# Editing a minibinder against a Neptuniibacter LuxR-type regulator

The surface covered by this binder was a mostly helical patch of valine, leucine, alanine and methionine side chains, bordered by polar residues and loops. It belonged to a LuxR C-terminal-related transcriptional regulator from Neptuniibacter sp., and the sequence shown may be just one domain.

Target: MPSKKVDQLTERQKTVLEGIVQGKSFYVIGCDLGISEAGVRDHMDRIYKRIGVNNRTAAAVAYLKHLNPGMKTRAIGM

Starting minibinder, 83 residues: PPPPPSTETLERRILRFITRIYRILRNNNTGGGTQARIQRLFERVYSLASRVTATATAARRADDETDEDETRLTLDLDEFLLA

In silico complex, binder last:
């Protein structure tokens, strides 16, 4: 379950995902965190590999589900 | 047959819906009925995201249904925010 694996992310990686669900660009997320856009892209690559998704939309969905653990989406397999 | 929508364009629209859902979650700590409605909106977003992934590997069944699903999701989010 990708949403269950979000618990395994570092706090920095969760902060990047929070920026994604807020609709922020990688540039803006980097400004907020005090890191480069390339650093944000590196975090996203690690997030994809760790939670088992291949696009930021799927990562954002997994993060929303993580924030609301009462959601019933287990039958979909994300 | 109509050409499929750009994956980038549809992905951007889905992220916009995700952003609206996140804003609702962050701002509404206390709505009991809000939880059930957020669950339904999330399932619609998840279904759309799954269709985009499936389209990349299988023939599309109906382009018009995808556009209607996005329209319905937009209306559902707008109605939710107004309520």
């Amino acid at each position: 379950m990708p949403s269950k694996k979000v618990d395994q992310l570092t706090e920095r990686q969760k902060t990047v995902l929070e920026g994604i669900v807020q609709g922020k660009s990688f540039y803006v997320i980097g400004c907020d965190l005090g890191i480069s856009e390339a650093g944000v892209r590196d975090h996203m690559d690690r997030i994809y590999k760790r939670i088992g998704v291949n696009n930021r939309t799927a990562a954002a969905v997994a993060y929303l589900k993580h924030l609301n653990p009462g959601m019933k989406t287990r039958a979909i397999g994300m | 047959p109509p050409p499929p929508p750009s994956t980038e364009t549809l992905e951007r629209r889905i992220l916009r819906f995700i952003t609206r859902i996140y804003r609702i979650l962050r701002n509404n700590n206390t709505g009991g009925g809000t939880q059930a409605r957020i669950q339904r909106l999330f399932e619609r977003v998840y279904s759309l995201a799954s269709r985009v992934t499936a389209t990349a590997t299988a023939a599309r069944r109906a382009d018009d249904e995808t556009d209607e699903d996005e329209t319905r999701l937009t209306l559902d989010l707008d109605e939710f925010l107004l309520a």

Every structure and binding outcome here came from prediction, and none was measured.

The binder faced the target with its first two helices. Each variant was built on the parent, meaning the best design up to that point. Residues are the binder's unless identified as the target's.

## L15H, Q35L and F42L

Leu15 in helix 1 rested against target Arg56. In helix 2, Gln35 had no consistent partner, while Phe42 touched target Val61, Leu64, Lys65, Met71 and Thr73. Replacing all three was predicted to be helpful, and the variant became the parent.

His15 now lay against target Gly23, Leu35 reached target Met71, and Leu42 kept target Val61 and Met71. Leu25 also picked up that methionine, so surrounding it with leucines may have helped, though no edit was tested alone.

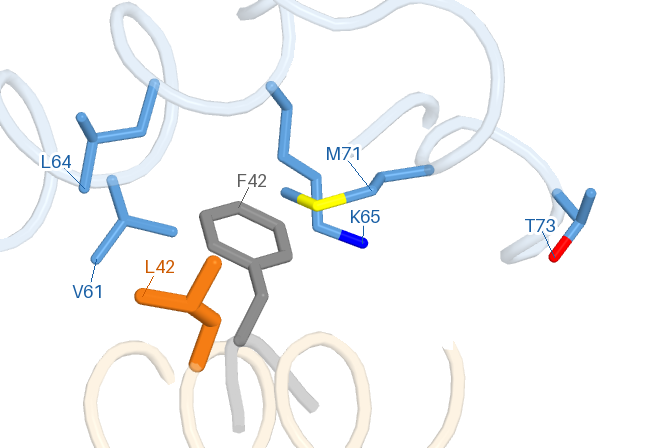
F42L beside target Val61, Leu64 and Met71, with the old side chain gray, the new one orange and target residues blue. Throughout, dashed lines are the polar contacts of just the one model drawn; the text follows the consensus of the predictions, so the two can differ.

## Q39R, E43Y and Y46F

In helix 2, Gln39 hydrogen-bonded to the backbone of target Met71, Glu43 grazed target Met78, and Tyr46 covered target Ala58, Val61 and Met78. These edits were predicted to be very harmful, and the parent stayed.

No reliable binding geometry emerged. Losing the glutamine's hydrogen bond or the tyrosine's hydroxyl could have mattered, but there were no new contacts to inspect.

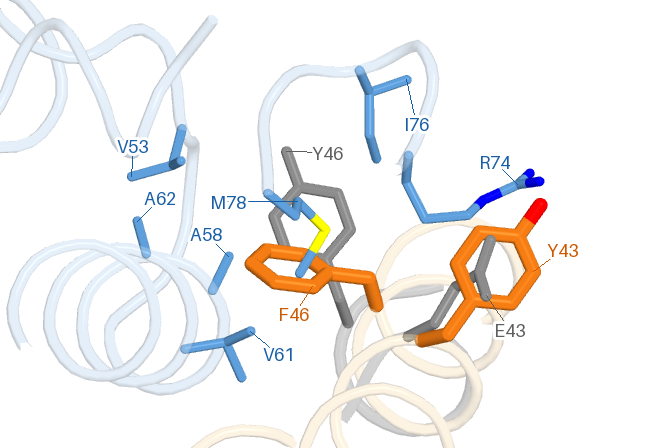
Y46F and E43Y overlaid on the parent's pose, near target Ala58, Val61 and Met78.

## I18Y and L42V

Ile18 in helix 1 touched target Val21 and Leu64, and Leu42 met target Val61 and Met71. Enlarging the first while shrinking the second was predicted to be severely harmful.

The discarded variant could not be placed with confidence. Tyrosine may have pushed a hydroxyl into a greasy site, or valine may have fallen short of its partners.

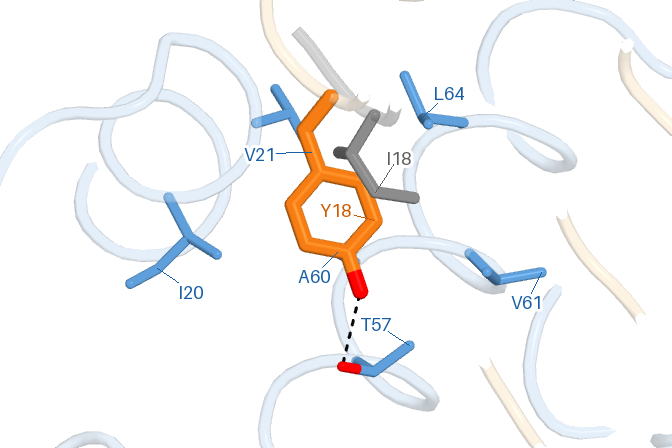
I18Y among target Val21, Ala60, Val61 and Leu64.

## L25F and L42Y

Two leucines became aromatic: Leu25 in helix 1, against target Leu64, Asn68 and Met71, and Leu42, against target Val61 and Met71. The pair was predicted to be very harmful and was dropped.

The binder's position became uncertain. Since position 42 had originally accommodated phenylalanine, the added hydroxyl or crowding between two rings seemed likelier causes than a ring there as such.

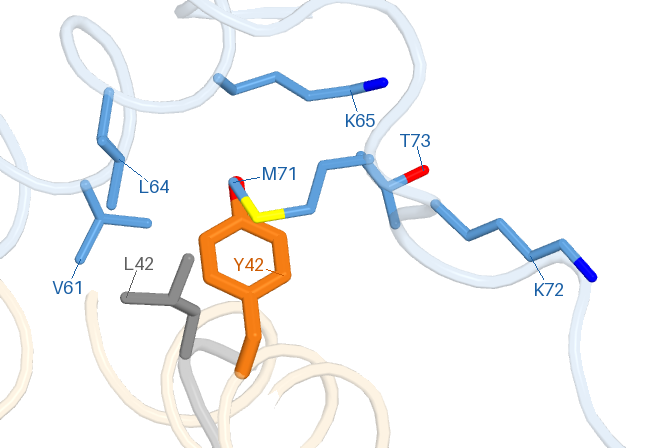
L42Y with target Val61, Leu64, Lys65 and Met71.

## R26Y, L35W and S50H

Arg26 in helix 1 made no regular contact, Leu35 leaned on target Met71, and Ser50 in helix 2 brushed target Asn54 and Asn55. Putting rings at all three was predicted to be harmful, so the parent was retained.

Trp35 only skimmed target Asn68 and Met71, while Tyr26 and His50 found no steady partners. The extra bulk apparently loosened existing packing without supplying a replacement.

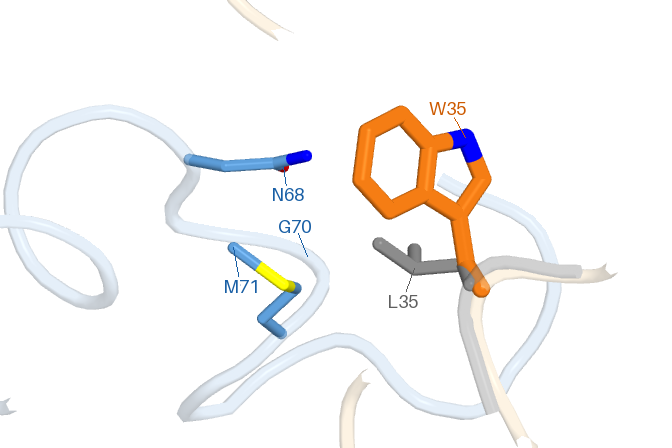
L35W near target Asn68, Gly70 and Met71.

## E43D and T53H

Along helix 2, Glu43 made marginal contact with target Met78, and Thr53 sat against target Asn54. Together the edits were predicted to be helpful, and both were carried forward.

Asp43 formed a salt bridge with target Lys65. His53 touched target Asn54 and Asn55, hydrogen-bonding to the backbone of the former, and Ser50 gained hydrogen bonds to both. The shorter acid perhaps positioned its charge better, while histidine suited the polar loop. Either could have driven the gain.

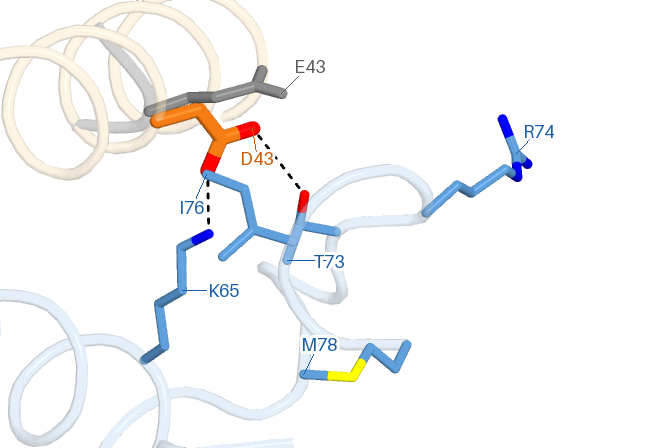
E43D with target Lys65, Arg74 and Met78.

## H15A, L42Q and A49G

His15 touched target Gly23, Leu42 contacted target Val61 and Met71, and Ala49 in helix 2 sat on target Thr57. This combination, predicted to be highly harmful, was set aside.

It yielded no trustworthy complex. Glutamine brings an amide to a nonpolar spot, glycine tends to weaken helices, and alanine has less reach than histidine, so each edit was a plausible contributor.

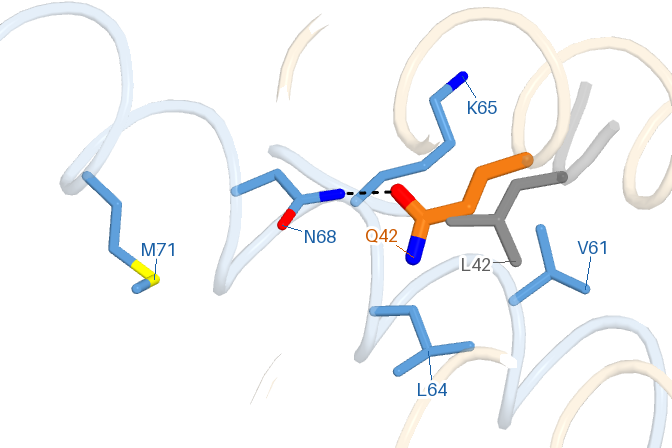
L42Q beside target Val61, Leu64 and Met71.

## Y22A and Y46A

Tyr22 in helix 1 hydrogen-bonded to target Glu18 and Gln22 and lay across target Val21, Leu64 and Leu67. Tyr46 covered target Val53, Ala58 and Val61. Trimming both to alanine was predicted to be very harmful, and the tyrosines stayed.

Ala22 retained only target Leu64, and Ala46 only target Val61. Ile18 and Ile21 also lost target Leu64. The rings probably supplied much of the buried surface, although their separate shares remained unknown.

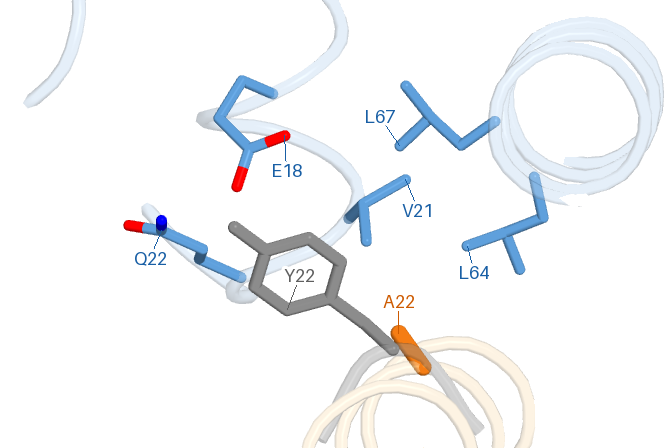
Y22A with target Glu18, Val21, Gln22, Leu64 and Leu67.

## Y22N, L35Y and D43W

Tyr22 spanned the target from polar Glu18 to nonpolar Leu64, Leu35 touched target Met71, and Asp43 paired with target Lys65. Changing them together was predicted to be severely harmful, and none of the edits was kept.

The predicted placement was unreliable. Asparagine probably could not cover the same ground as tyrosine, and tryptophan had no charge to sustain a salt bridge.

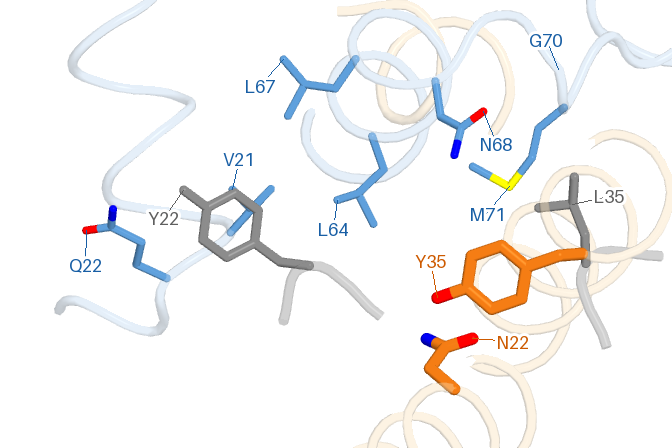
Y22N and L35Y superimposed on the parent's pose, near target Val21, Leu64 and Met71.

## I14H and T19L

Both helix 1 residues made only glancing contact, Ile14 with target Thr57 and Thr19 with target Val21, Gln22 and Gly23. The edits were predicted to be harmful and were left behind.

His14 still just grazed target Thr57. Leu19 settled on target Gly23, which His15 gave up for a hydrogen bond to the backbone of target Ile20. Ile21 and Tyr22 each lost some packing, suggesting that the rearrangement cost more than it returned.

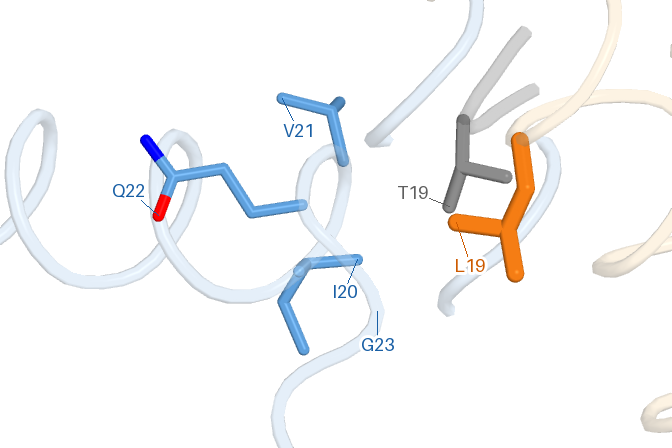
T19L beside target Ile20, Val21, Gln22 and Gly23.

## Q39H, A49K and A54K

In helix 2, Gln39 rested on target Met71 and Ala49 on target Thr57, while Ala54 scarcely reached target Asn54. The parent stayed, as these edits were predicted to be harmful.

His39 kept the methionine contact, Lys49 touched target Asn55 and Thr57, and Lys54 had no stable partner. Ser50 and His53 lost their hydrogen bonds to the target's asparagine loop, possibly because the long lysines disturbed its fit.

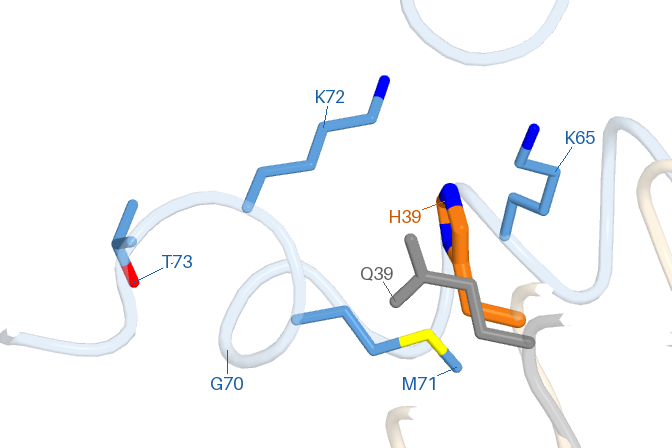
Q39H near target Lys65, Met71 and Lys72.

## I18K and Q39S

Ile18 lay against target Val21 and Leu64, and Gln39 against target Met71. The two edits were predicted to be very harmful, leaving the parent unchanged.

No dependable pose resulted. Burying lysine's charge among hydrophobic side chains was the likelier problem, though this variant could not separate the edits.

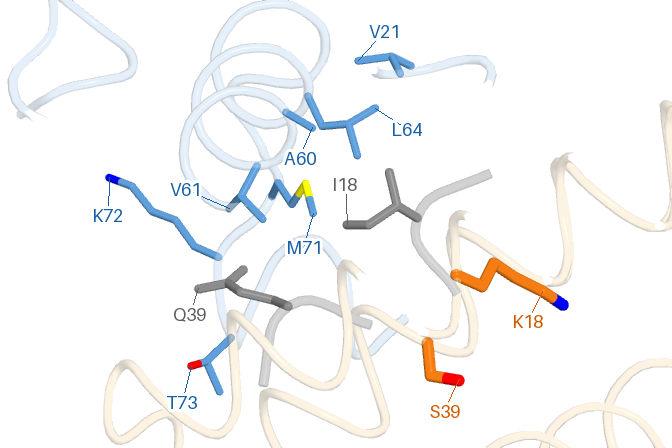
I18K and Q39S with target Val21, Leu64 and Met71.

## E11H and A62R

Glu11 in helix 1 brushed target Arg56, while Ala62, in a loop, had no regular partner. These edits were predicted to be helpful and entered the parent.

Neither His11 nor Arg62 touched the target consistently, so the contacts did not explain the improvement.

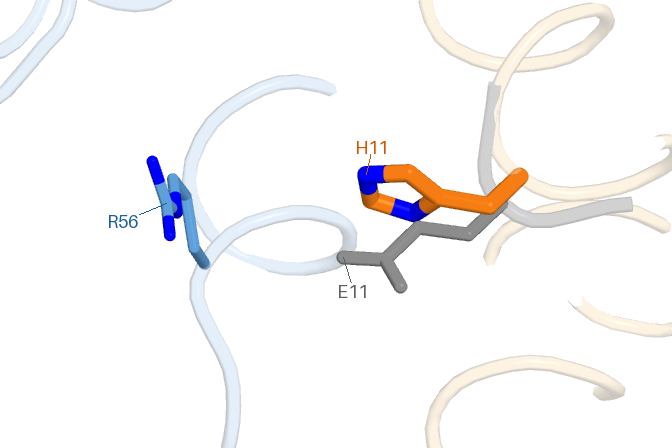
E11H and target Arg56.

## I18L, T19R and A49Q

In this parent, Ile18 touched target Val21, Ala60 and Leu64, Thr19 met target Gln22, and Ala49 met target Thr57. The set was predicted to be highly harmful and was discarded.

Leu18 kept only target Ala60, Arg19 stayed on target Gln22, and Gln49 hydrogen-bonded to target Thr57 and reached target Ile76. The binder shifted, breaking the Asp43 salt bridge and pulling Leu35 and Gln39 off target Met71. Extra length at position 49 or altered branching at 18 may have tilted it.

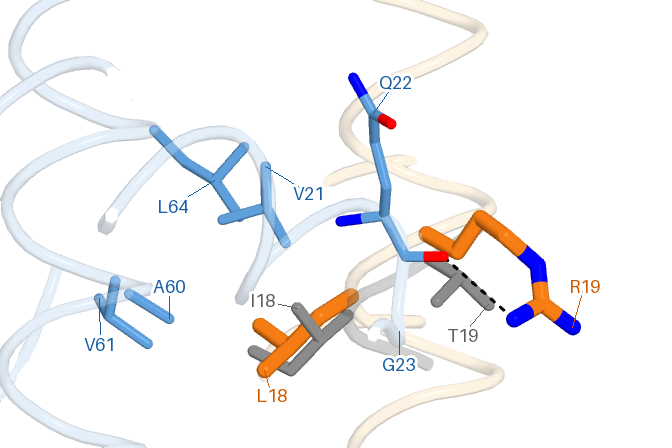
I18L and T19R near target Val21, Gln22, Ala60 and Leu64.

## Q39R and D43H

Gln39 hydrogen-bonded to the backbone of target Met71, and Asp43 paired with target Lys65. Replacing both was predicted to be very harmful, so neither edit survived.

The binder moved, and neither new side chain held a contact. Removing an acid while adding a positive charge near the target's lysine probably made this region less complementary.

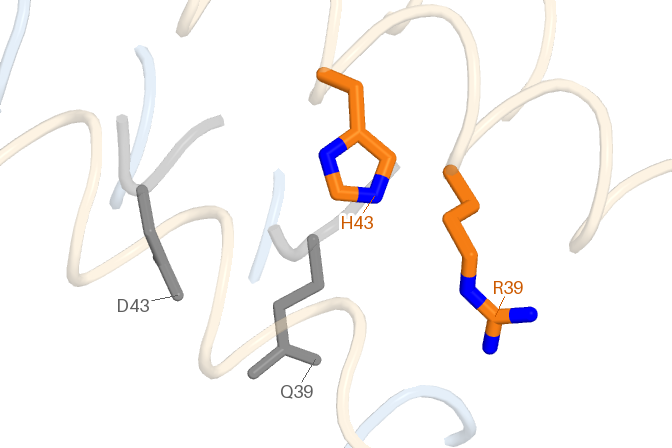
Q39R and D43H, with the parent laid onto the variant's pose and no target residues drawn.

## I18F, Q39R and H53Q

Ile18 sat among target Val21, Ala60 and Leu64, while Gln39 and His53 hydrogen-bonded to the target backbone at Met71 and Asn54, respectively. This trio was predicted to be harmful and was not adopted.

Phe18 touched target Thr57, Ala60, Val61 and Leu64. Arg39 and Gln53 stayed against target Met71 and Asn54 but lacked those hydrogen bonds, a loss that may have outweighed any benefit from the ring.

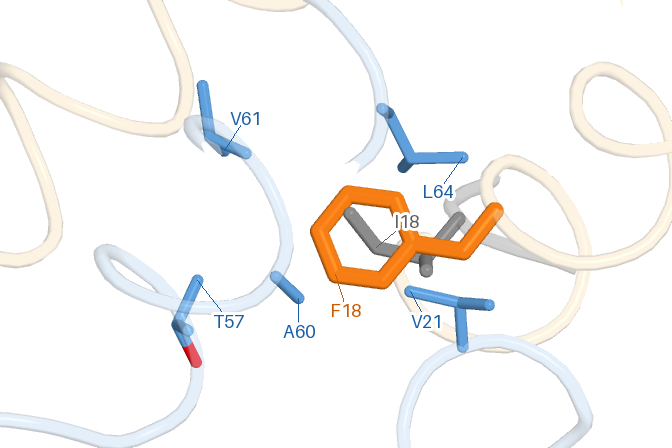
I18F among target Val21, Thr57, Ala60, Val61 and Leu64.

## Q39S, E70V and L81E

Gln39 touched target Met71 and bonded to its backbone, whereas Glu70 and Leu81 in helix 3 had no steady target contacts. Predicted to be helpful, all three edits passed into the parent.

Ser39 preserved both interactions and added a hydrogen bond to target Lys65, although Leu25 lost target Leu64 and Met71. Val70 and Glu81 stayed off the interface. The small hydroxyl offered the most direct explanation, but an effect through helix 3 remained possible. The result also cast further suspicion on I18K in the earlier pairing.

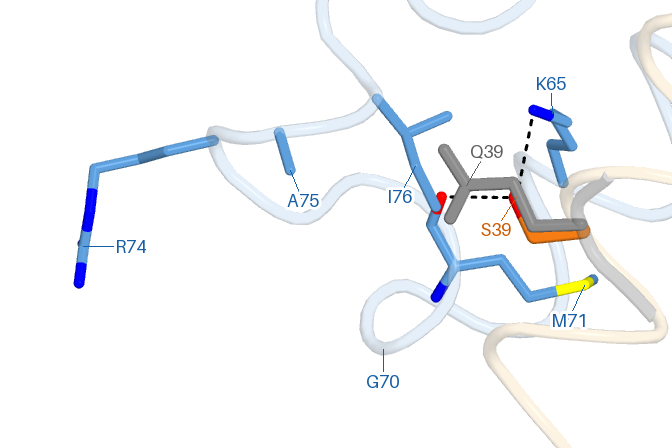
Q39S beside target Lys65, Gly70 and Met71.

## I21T and D69E

Ile21 in helix 1 leaned on target Leu64, and Asp69 in helix 3 had no consistent partner. The edits were predicted to be harmless but brought no clear gain, so the parent stood.

Thr21 still touched target Leu64, perhaps because threonine shares isoleucine's branching near the backbone.

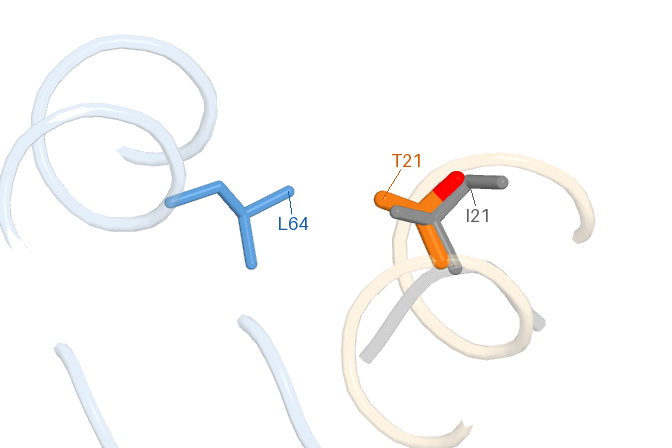
I21T and target Leu64.

## I18V and I21T

Both isoleucines contacted target Leu64, and Ile18 also met target Val21. Shortening them was predicted to be harmless, leaving the variant about level with the parent, which was kept.

Val18 held target Val21 alone, Thr21 stayed on target Leu64, and Leu25 regained that leucine. Neighboring side chains may have compensated for the smaller valine.

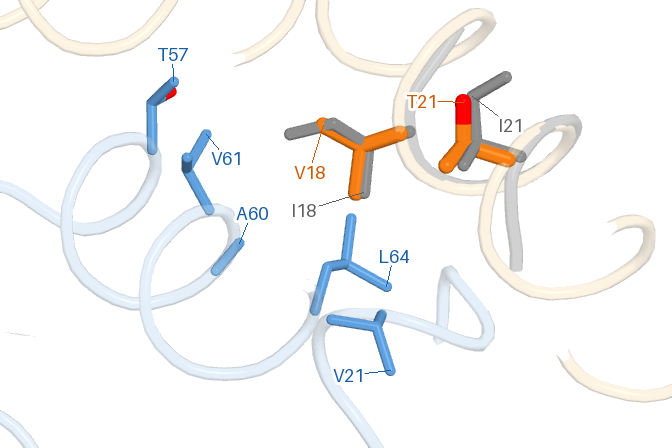
I18V and I21T near target Val21, Ala60 and Leu64.

## The resulting design and what the target favored

The best design was the Q39S, E70V and L81E variant, which also inherited E11H, L15H, Q35L, F42L, E43D, T53H and A62R. It was predicted to be far better than the start, with a confidently modelled interface.

Final sequence: PPPPPSTETLHRRIHRFITRIYRILRNNNTGGGTLARISRLLDRVYSLASRVHATATAARRRDDETDEDVTRLTLDLDEFELA

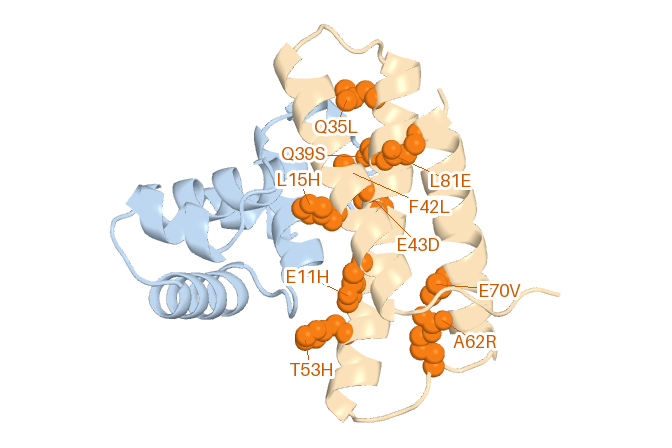
The whole final complex, with the target pale blue, the binder pale orange and side chains differing from the start as orange spheres.

The predictions favored a hydrophobic center of moderately sized side chains: isoleucine or valine at 18 against target Val21, and leucines at 35 and 42 around target Met71. Tyr22 and Tyr46 provided broad coverage, with Tyr22 also hydrogen-bonding to target Glu18 and Gln22. Position 21 tolerated threonine.

Around that center, they favored compact polar partners: Ser39 for the backbone of target Met71, Ser39 and Asp43 for target Lys65, and Ser50 and His53 for the loop bearing target Asn54 and Asn55. Alanine at 49 appeared to suit the close approach to target Thr57.

Because edits came in groups, the warnings were inferences. The predictions disfavored variants that removed the tyrosines, put lysine, leucine or a ring at 18, placed a polar group or valine at 42, enlarged positions 35 or 49, introduced arginine at 39, or gave up the acid at 43.